Biochemist: The target is a Sel1 repeat family protein from Vibrio: MKLMAVFFLFFIYSTSSFSKELFAMENETEVRLCNNYKDIHHCFTGNIESKSDKDRLGAIVVYLNNYEKLHKLYDYNEILLNLSEMTYKRNFNALILEASIYYQGFHVDRDVNKSVALLKKVPEGKYSAATYGLLGKIYLYILNSNDKNSKKNELYILAKQSFYNSHLMGEESSTRALAFIMLKYGAKDDFIEAGKLLEYLASKGNKEDMDSYEKYQGYSTKILDDVD

The starting binder is a nanobody, numbered sequentially along its chain: EVQLVESGGGVVQPGRSLRLSCAASGFTIKNFVMHWVRQAPGKGLEWIGNIGYKGDTNYNPSLKSLVTISRDDSTNTLYLQMNSLRAEDTAIYYCARTTFLRFFFGLEGIDSWGKGTLVTVSS

Predicted starting complex, target first:
């Protein structure tokens, strides 16, 4: 536990520059929605009552990304109610968005149990890589937040499955998270599998991943010295 | 214009404490998740911790006994308190922010970085 915990937790908090394209995707949504409006305020008001669920949800995203400007003009509680109407109707993207609000505690009290309940209303066939990654992060948060959780092994399996599915869909942040939880909570086979994931990540040239694999190799050598 | 300016770095002896500041302008600090990140010479970036919208903190467990993150909303300033400094704590220290949607991407979701402040732990 002591030495392995040090290596594992270092990994989940490492950074990467590989996802610059993912940052651009957030801006592309706002550009698509607001292209024909003179400012963000008119874009929001023009779309928040749209009959298109996609455009109305897009307006909520615009609000959340421009909270500093828009919360002064539009009550956040009204946005939460609008979003809840869509989640009641089982709009899957709205469910994921509301789950993220409560996972992050975005101007609400954090409620990870509500976040899980919202995500579980989405059929798994509709999950993106990011959705599986969020679910894995939530299970890991619950696992780490309660040292005496009697469901510790169940939470580990749920987090592992979530990150694994996200990893298979190409999300490298979930590949790192998967390696982390395998090293911290997994059996010996998971320790070996995690090493393969770390080696793969390091082979792509990211310095943080190379550092993490170097630490794994040193730990693996120490394990051989200490294990019977 | 979004700006993050770190200060308080310098040369410090091992075993000492140091407090870093990050002055934020162009945005309201409590409306974002704010991070401290460091980069030791020849190493990759290492996440130190963050502070959330309601002041809740999360830390890199390997560092949590050594660091404290706080925020002063009235001065729009983020702080990092570091204790019992060692030579391996020599690094450039950055503050950074994450928007709501970019939070999903971990540190890859950081949309603004400071220029950093150098801390050298040396006898």

Where do they meet?

Structural biologist: All structures here are models, and every effect on binding is an estimate untested by experiment. The nanobody's CDR3 lies against target helices, with its F100 among target L64, L97, S100, I101, Q104 and F106. CDR2 meets the target loop from F106 to R110, and CDR1 meets target Y67 and E68.

Biochemist: The first round is F104->V/E108->L in CDR3. Binder F104 rests against target S100 and L134, its backbone hydrogen-bonding to K137, while binder E108 touches target S16. Keep, cut, or indifferent?

Structural biologist: Cut; predicted binding worsens. The variant has no reliable placement. A smaller side chain at 104 or the lost charge at 108 could be responsible, but the two cannot be separated.

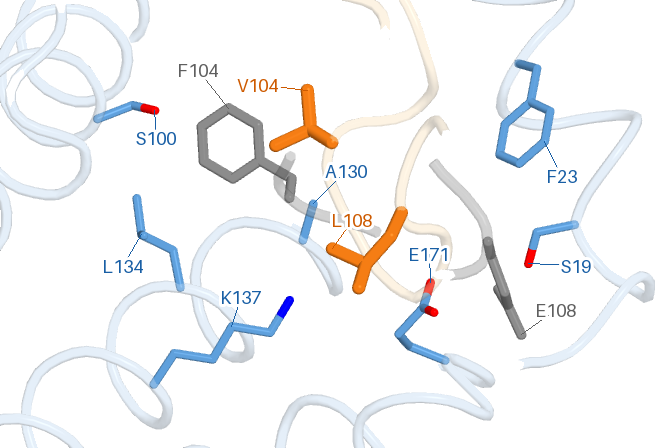
F104->V/E108->L laid onto the earlier pose near target S19, S100, L134 and K137, with old side chains gray, new ones orange and target residues blue. These views use one predicted model apiece and draw its polar contacts as dashes; a bond that most other predictions lack is treated as absent in the text.

Biochemist: In F32->K/G106->W, CDR1's F32 only grazes target E68, and CDR3's G106 has no lasting contact. Is this a downgrade from the running best?

Structural biologist: Yes, a predicted downgrade, so the starting design stays. The binding geometry is uncertain. Either edit might disturb the shape of its loop, though the contacts offer no explanation.

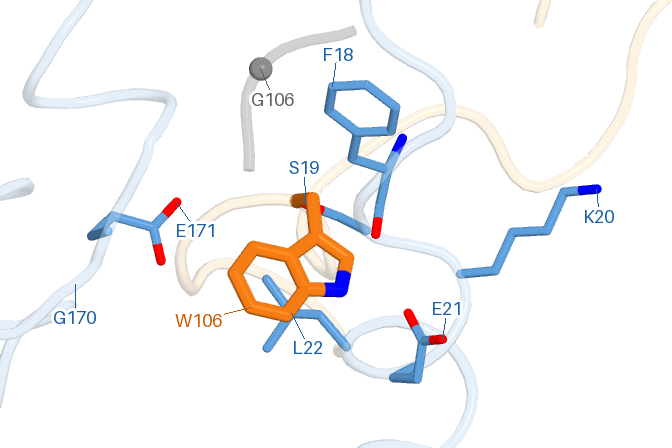
G106->W overlaid on the earlier pose, near target F18, S19 and L22.

Biochemist: What would you anticipate from F104->L alone, replacing the binder ring beside target S100 and L134?

Structural biologist: A predicted improvement, and it becomes the running best. Leucine gives up target S100 but retains L134 and the backbone hydrogen bond to K137. An aromatic ring seems unnecessary here, and leucine may fit more easily.

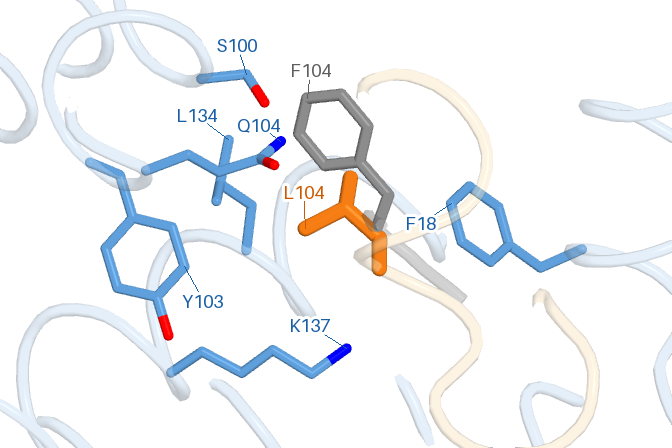
F104->L beside target S100, L134 and K137.

Biochemist: In this design, binder E108 hydrogen-bonds to target S19. Does E108->D reduce affinity?

Structural biologist: No, predicted affinity seems steady, and glutamate stays. Aspartate lies against target T15 and S16 and hydrogen-bonds to the S16 backbone. This polar loop apparently offers partners for either length of acid.

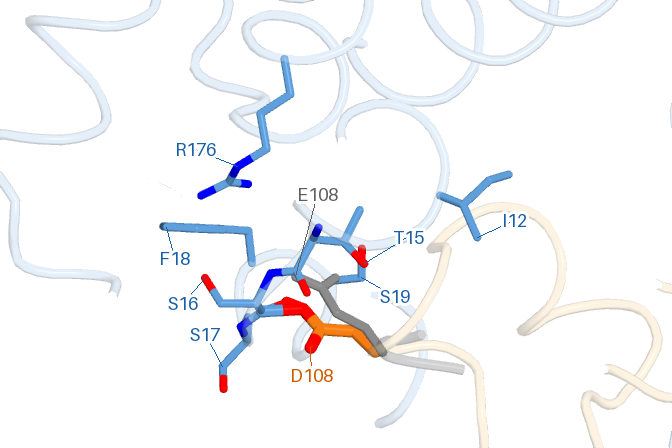
E108->D beside target T15, S16 and S19.

Biochemist: CDR2's Y53 lies against target F106 and H107. What is your call on Y53->V?

Structural biologist: Cut; modeled binding worsens greatly. No trustworthy pose emerges. A short, branched valine probably cannot cover the target rings as tyrosine does.

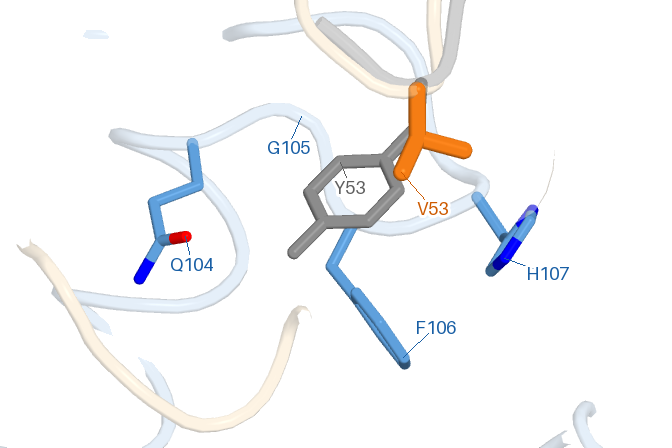
Y53->V superimposed on the earlier pose, with target Q104, F106 and H107.

Biochemist: Y53->P replaces that same tyrosine next to target F106 and H107. Should it count as a downgrade?

Structural biologist: Yes, a large one in the predictions, and tyrosine stays. The variant cannot be placed with confidence. Proline removes the aromatic surface and also restricts the backbone, and either could matter.

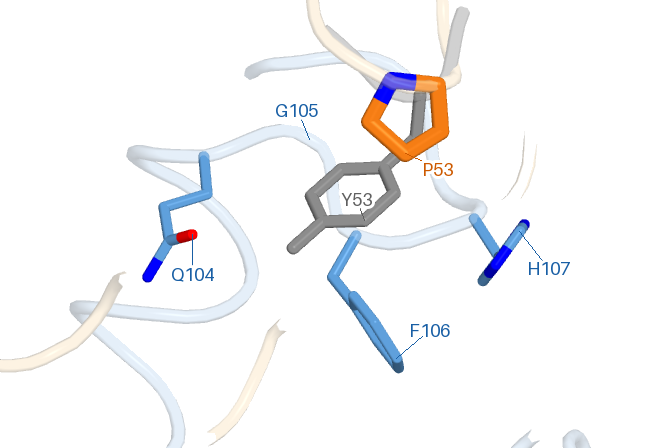
Y53->P laid onto the earlier pose, near target G105, F106 and H107.

Biochemist: CDR1's N31 currently touches target Y67 and E68 and hydrogen-bonds to E68 and H107. What do you expect from N31->Y?

Structural biologist: Better predicted binding, so it is carried forward. Tyrosine spreads across target Y67, E68, H71 and H107, trading the old hydrogen bonds for one to H71. Elsewhere, the backbone of binder L101 gains a hydrogen bond to target N65, while binder F103 loses its packing with target Y103. The larger ring probably helps by spanning the target's helix and neighboring loop.

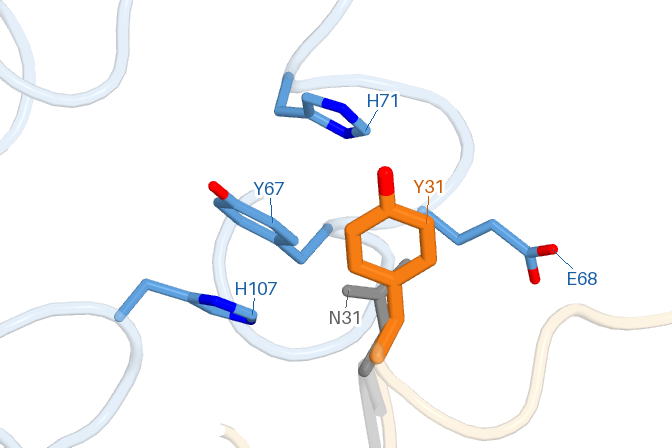
N31->Y among target Y67, E68, H71 and H107.

Biochemist: Binder Y53 now hydrogen-bonds to target Q104 as well as touching F106 and H107. Does Y53->M lower affinity?

Structural biologist: Yes, predicted affinity falls sharply, and the edit is dropped. There is no dependable pose to inspect. Methionine is long and hydrophobic, so those properties alone appear insufficient. The site may need tyrosine's flat ring, its hydroxyl, or both.

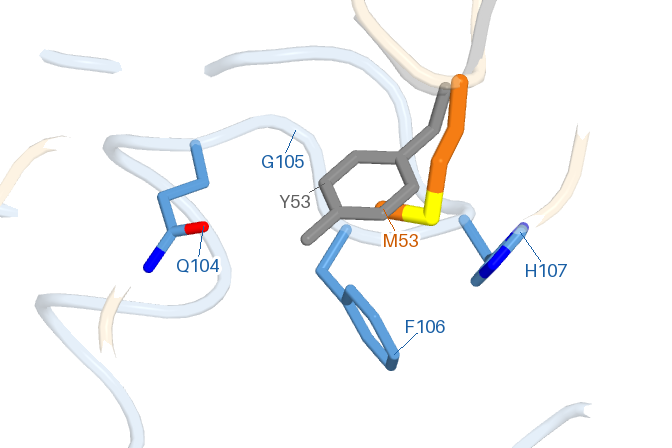
Y53->M overlaid on the earlier pose, beside target Q104, F106 and H107.

Biochemist: This round is G52->L/N58->D in CDR2. Binder G52 makes no consistent contact, and N58 just brushes target Y141. Keep, cut, or indifferent?

Structural biologist: Keep both; predicted binding improves greatly. The leucine settles against target Q104 and R110, and the aspartate forms a salt bridge with R110. Binder D56 exchanges its own salt bridge to that arginine for packing, and binder K54 gains contact with target H107 and V108. Filling empty space and placing a negative charge near the arginine could both help, but neither edit is assessed alone.

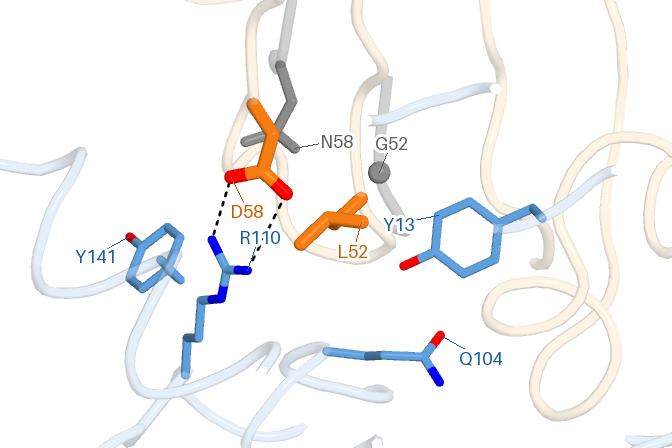
G52->L/N58->D with target Q104, R110 and Y141.

Biochemist: CDR3's F105 now sits against target F18 and F23. Is F105->Y a step down from the running best?

Structural biologist: No, the prediction is essentially a lateral move, so phenylalanine remains. Tyrosine touches target L22 and F23. This hydrophobic patch seems to accept either ring, with no evident benefit from the hydroxyl.

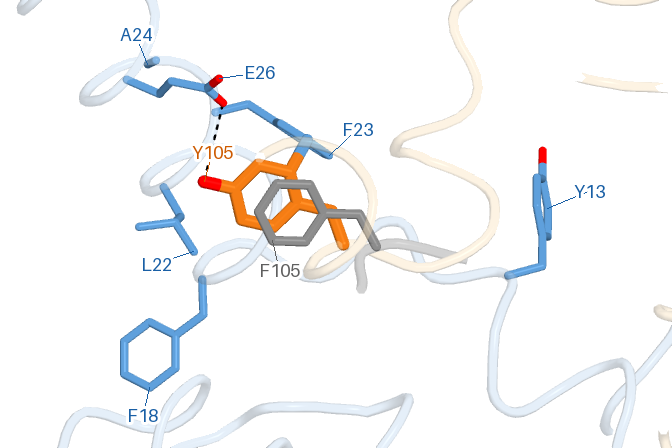
F105->Y near target F18, L22 and F23.

Biochemist: With CDR2 altered, binder Y53 rests against target Q104, F106 and H107. What would you anticipate from Y53->P in this setting?

Structural biologist: A steep decline in predicted binding, so tyrosine is retained. Proline keeps only target H107, and the pose shifts. Binder L52 loses its packing with target Q104, as does binder D56 with target R110. That suggests the tyrosine also helps hold its neighbors in position.

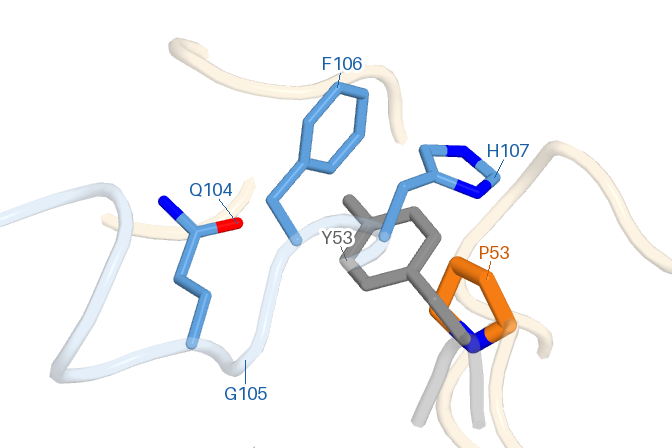
Y53->P beside target Q104, F106 and H107.

Biochemist: In the running best, binder L104 only skims target F18, S100, Y103, L134 and K137. Does L104->M weaken binding?

Structural biologist: No, computed affinity looks about level, and leucine stays. Methionine reaches target A130 and L134, with a backbone hydrogen bond to K137, and binder R102 gains contact with target F23. The added contacts bring no clear advantage, perhaps because ordering a flexible side chain has a cost.

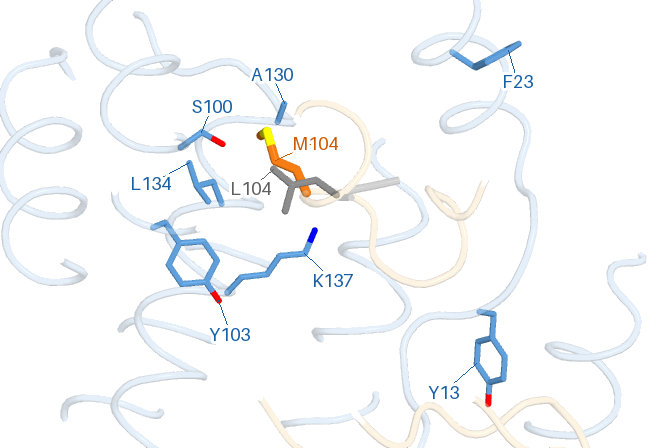
L104->M near target A130, L134 and K137.

Biochemist: Binder D58 forms a salt bridge with target R110, and binder F105 contacts target F18 and F23. Give me a call on D58->S/F105->L.

Structural biologist: Cut; binding is predicted to worsen. Serine scarcely reaches target R110 and Y141, and leucine lies against target S19 instead of the aromatic patch. Binder D56 also loses its packing with target R110. Binder framework residues W47 and S62 pick up target I12 and A5, respectively, apparently without compensating. The lost salt bridge, the lost ring contacts, or both could explain the decline.

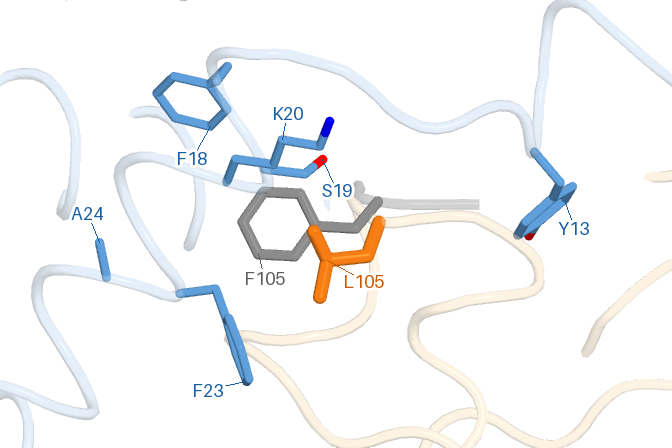
F105->L with target F18, S19 and F23.

Biochemist: CDR3's R102 makes a salt bridge with target E26. Should R102->N be considered a downgrade?

Structural biologist: No, it is predicted to bind about equally well, and arginine stays. Asparagine makes only glancing contact with target E26. The salt bridge may therefore contribute little overall, as can happen when water competes for the charges.

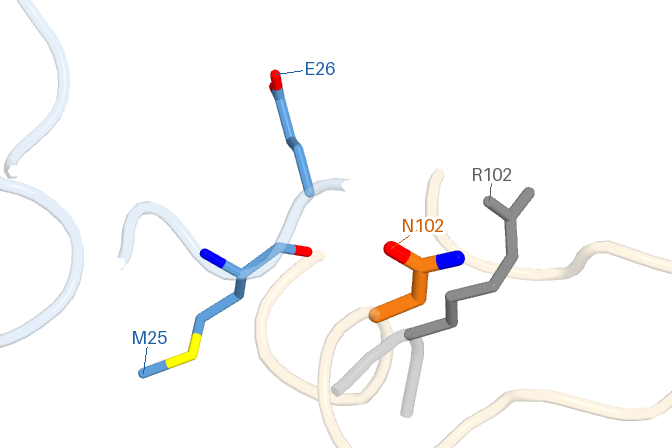
R102->N beside target M25 and E26.

Biochemist: Which design ranks best overall?

Structural biologist: The one carrying N31->Y/G52->L/N58->D/F104->L. It is predicted to bind far better than the start, and its interface is modeled with confidence. Its sequence is: EVQLVESGGGVVQPGRSLRLSCAASGFTIKYFVMHWVRQAPGKGLEWIGNILYKGDTDYNPSLKSLVTISRDDSTNTLYLQMNSLRAEDTAIYYCARTTFLRFLFGLEGIDSWGKGTLVTVSS

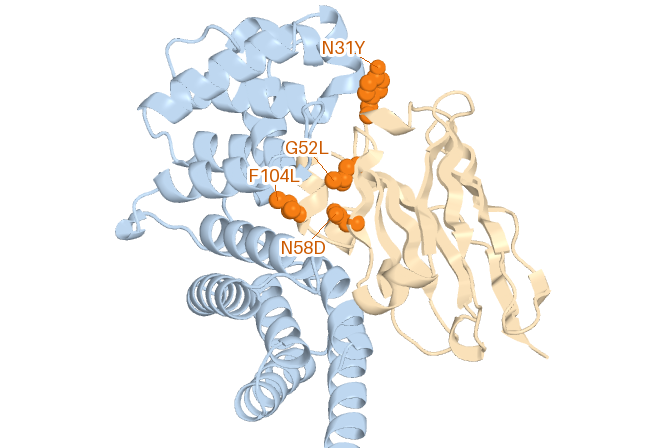
The whole final complex, with the target pale blue, the binder pale orange and the side chains of N31->Y/G52->L/N58->D/F104->L as orange spheres.

Biochemist: What does this target want from a binder?

Structural biologist: The predictions favor close coverage of the target stretch from Q104 to R110. On the binder, that means tyrosine at 53, with leucine at 52 and aspartate at 58 supported as a pair. They also favor a broad aromatic side chain, tyrosine, at binder 31, reaching from target Y67 to H107. Binder F100 occupies a largely hydrophobic site and binder K54 pairs with target D109, although no round probes either.

Other binder positions look more tolerant. Leucine or methionine suits 104, phenylalanine or tyrosine suits 105, either acid serves at 108, and 102 can do without its charge.

The clearest thing the predictions disfavor is replacing binder Y53 with valine, proline or methionine. They also weigh against F104->V/E108->L, F32->K/G106->W and D58->S/F105->L, without showing which edit in each pair is responsible.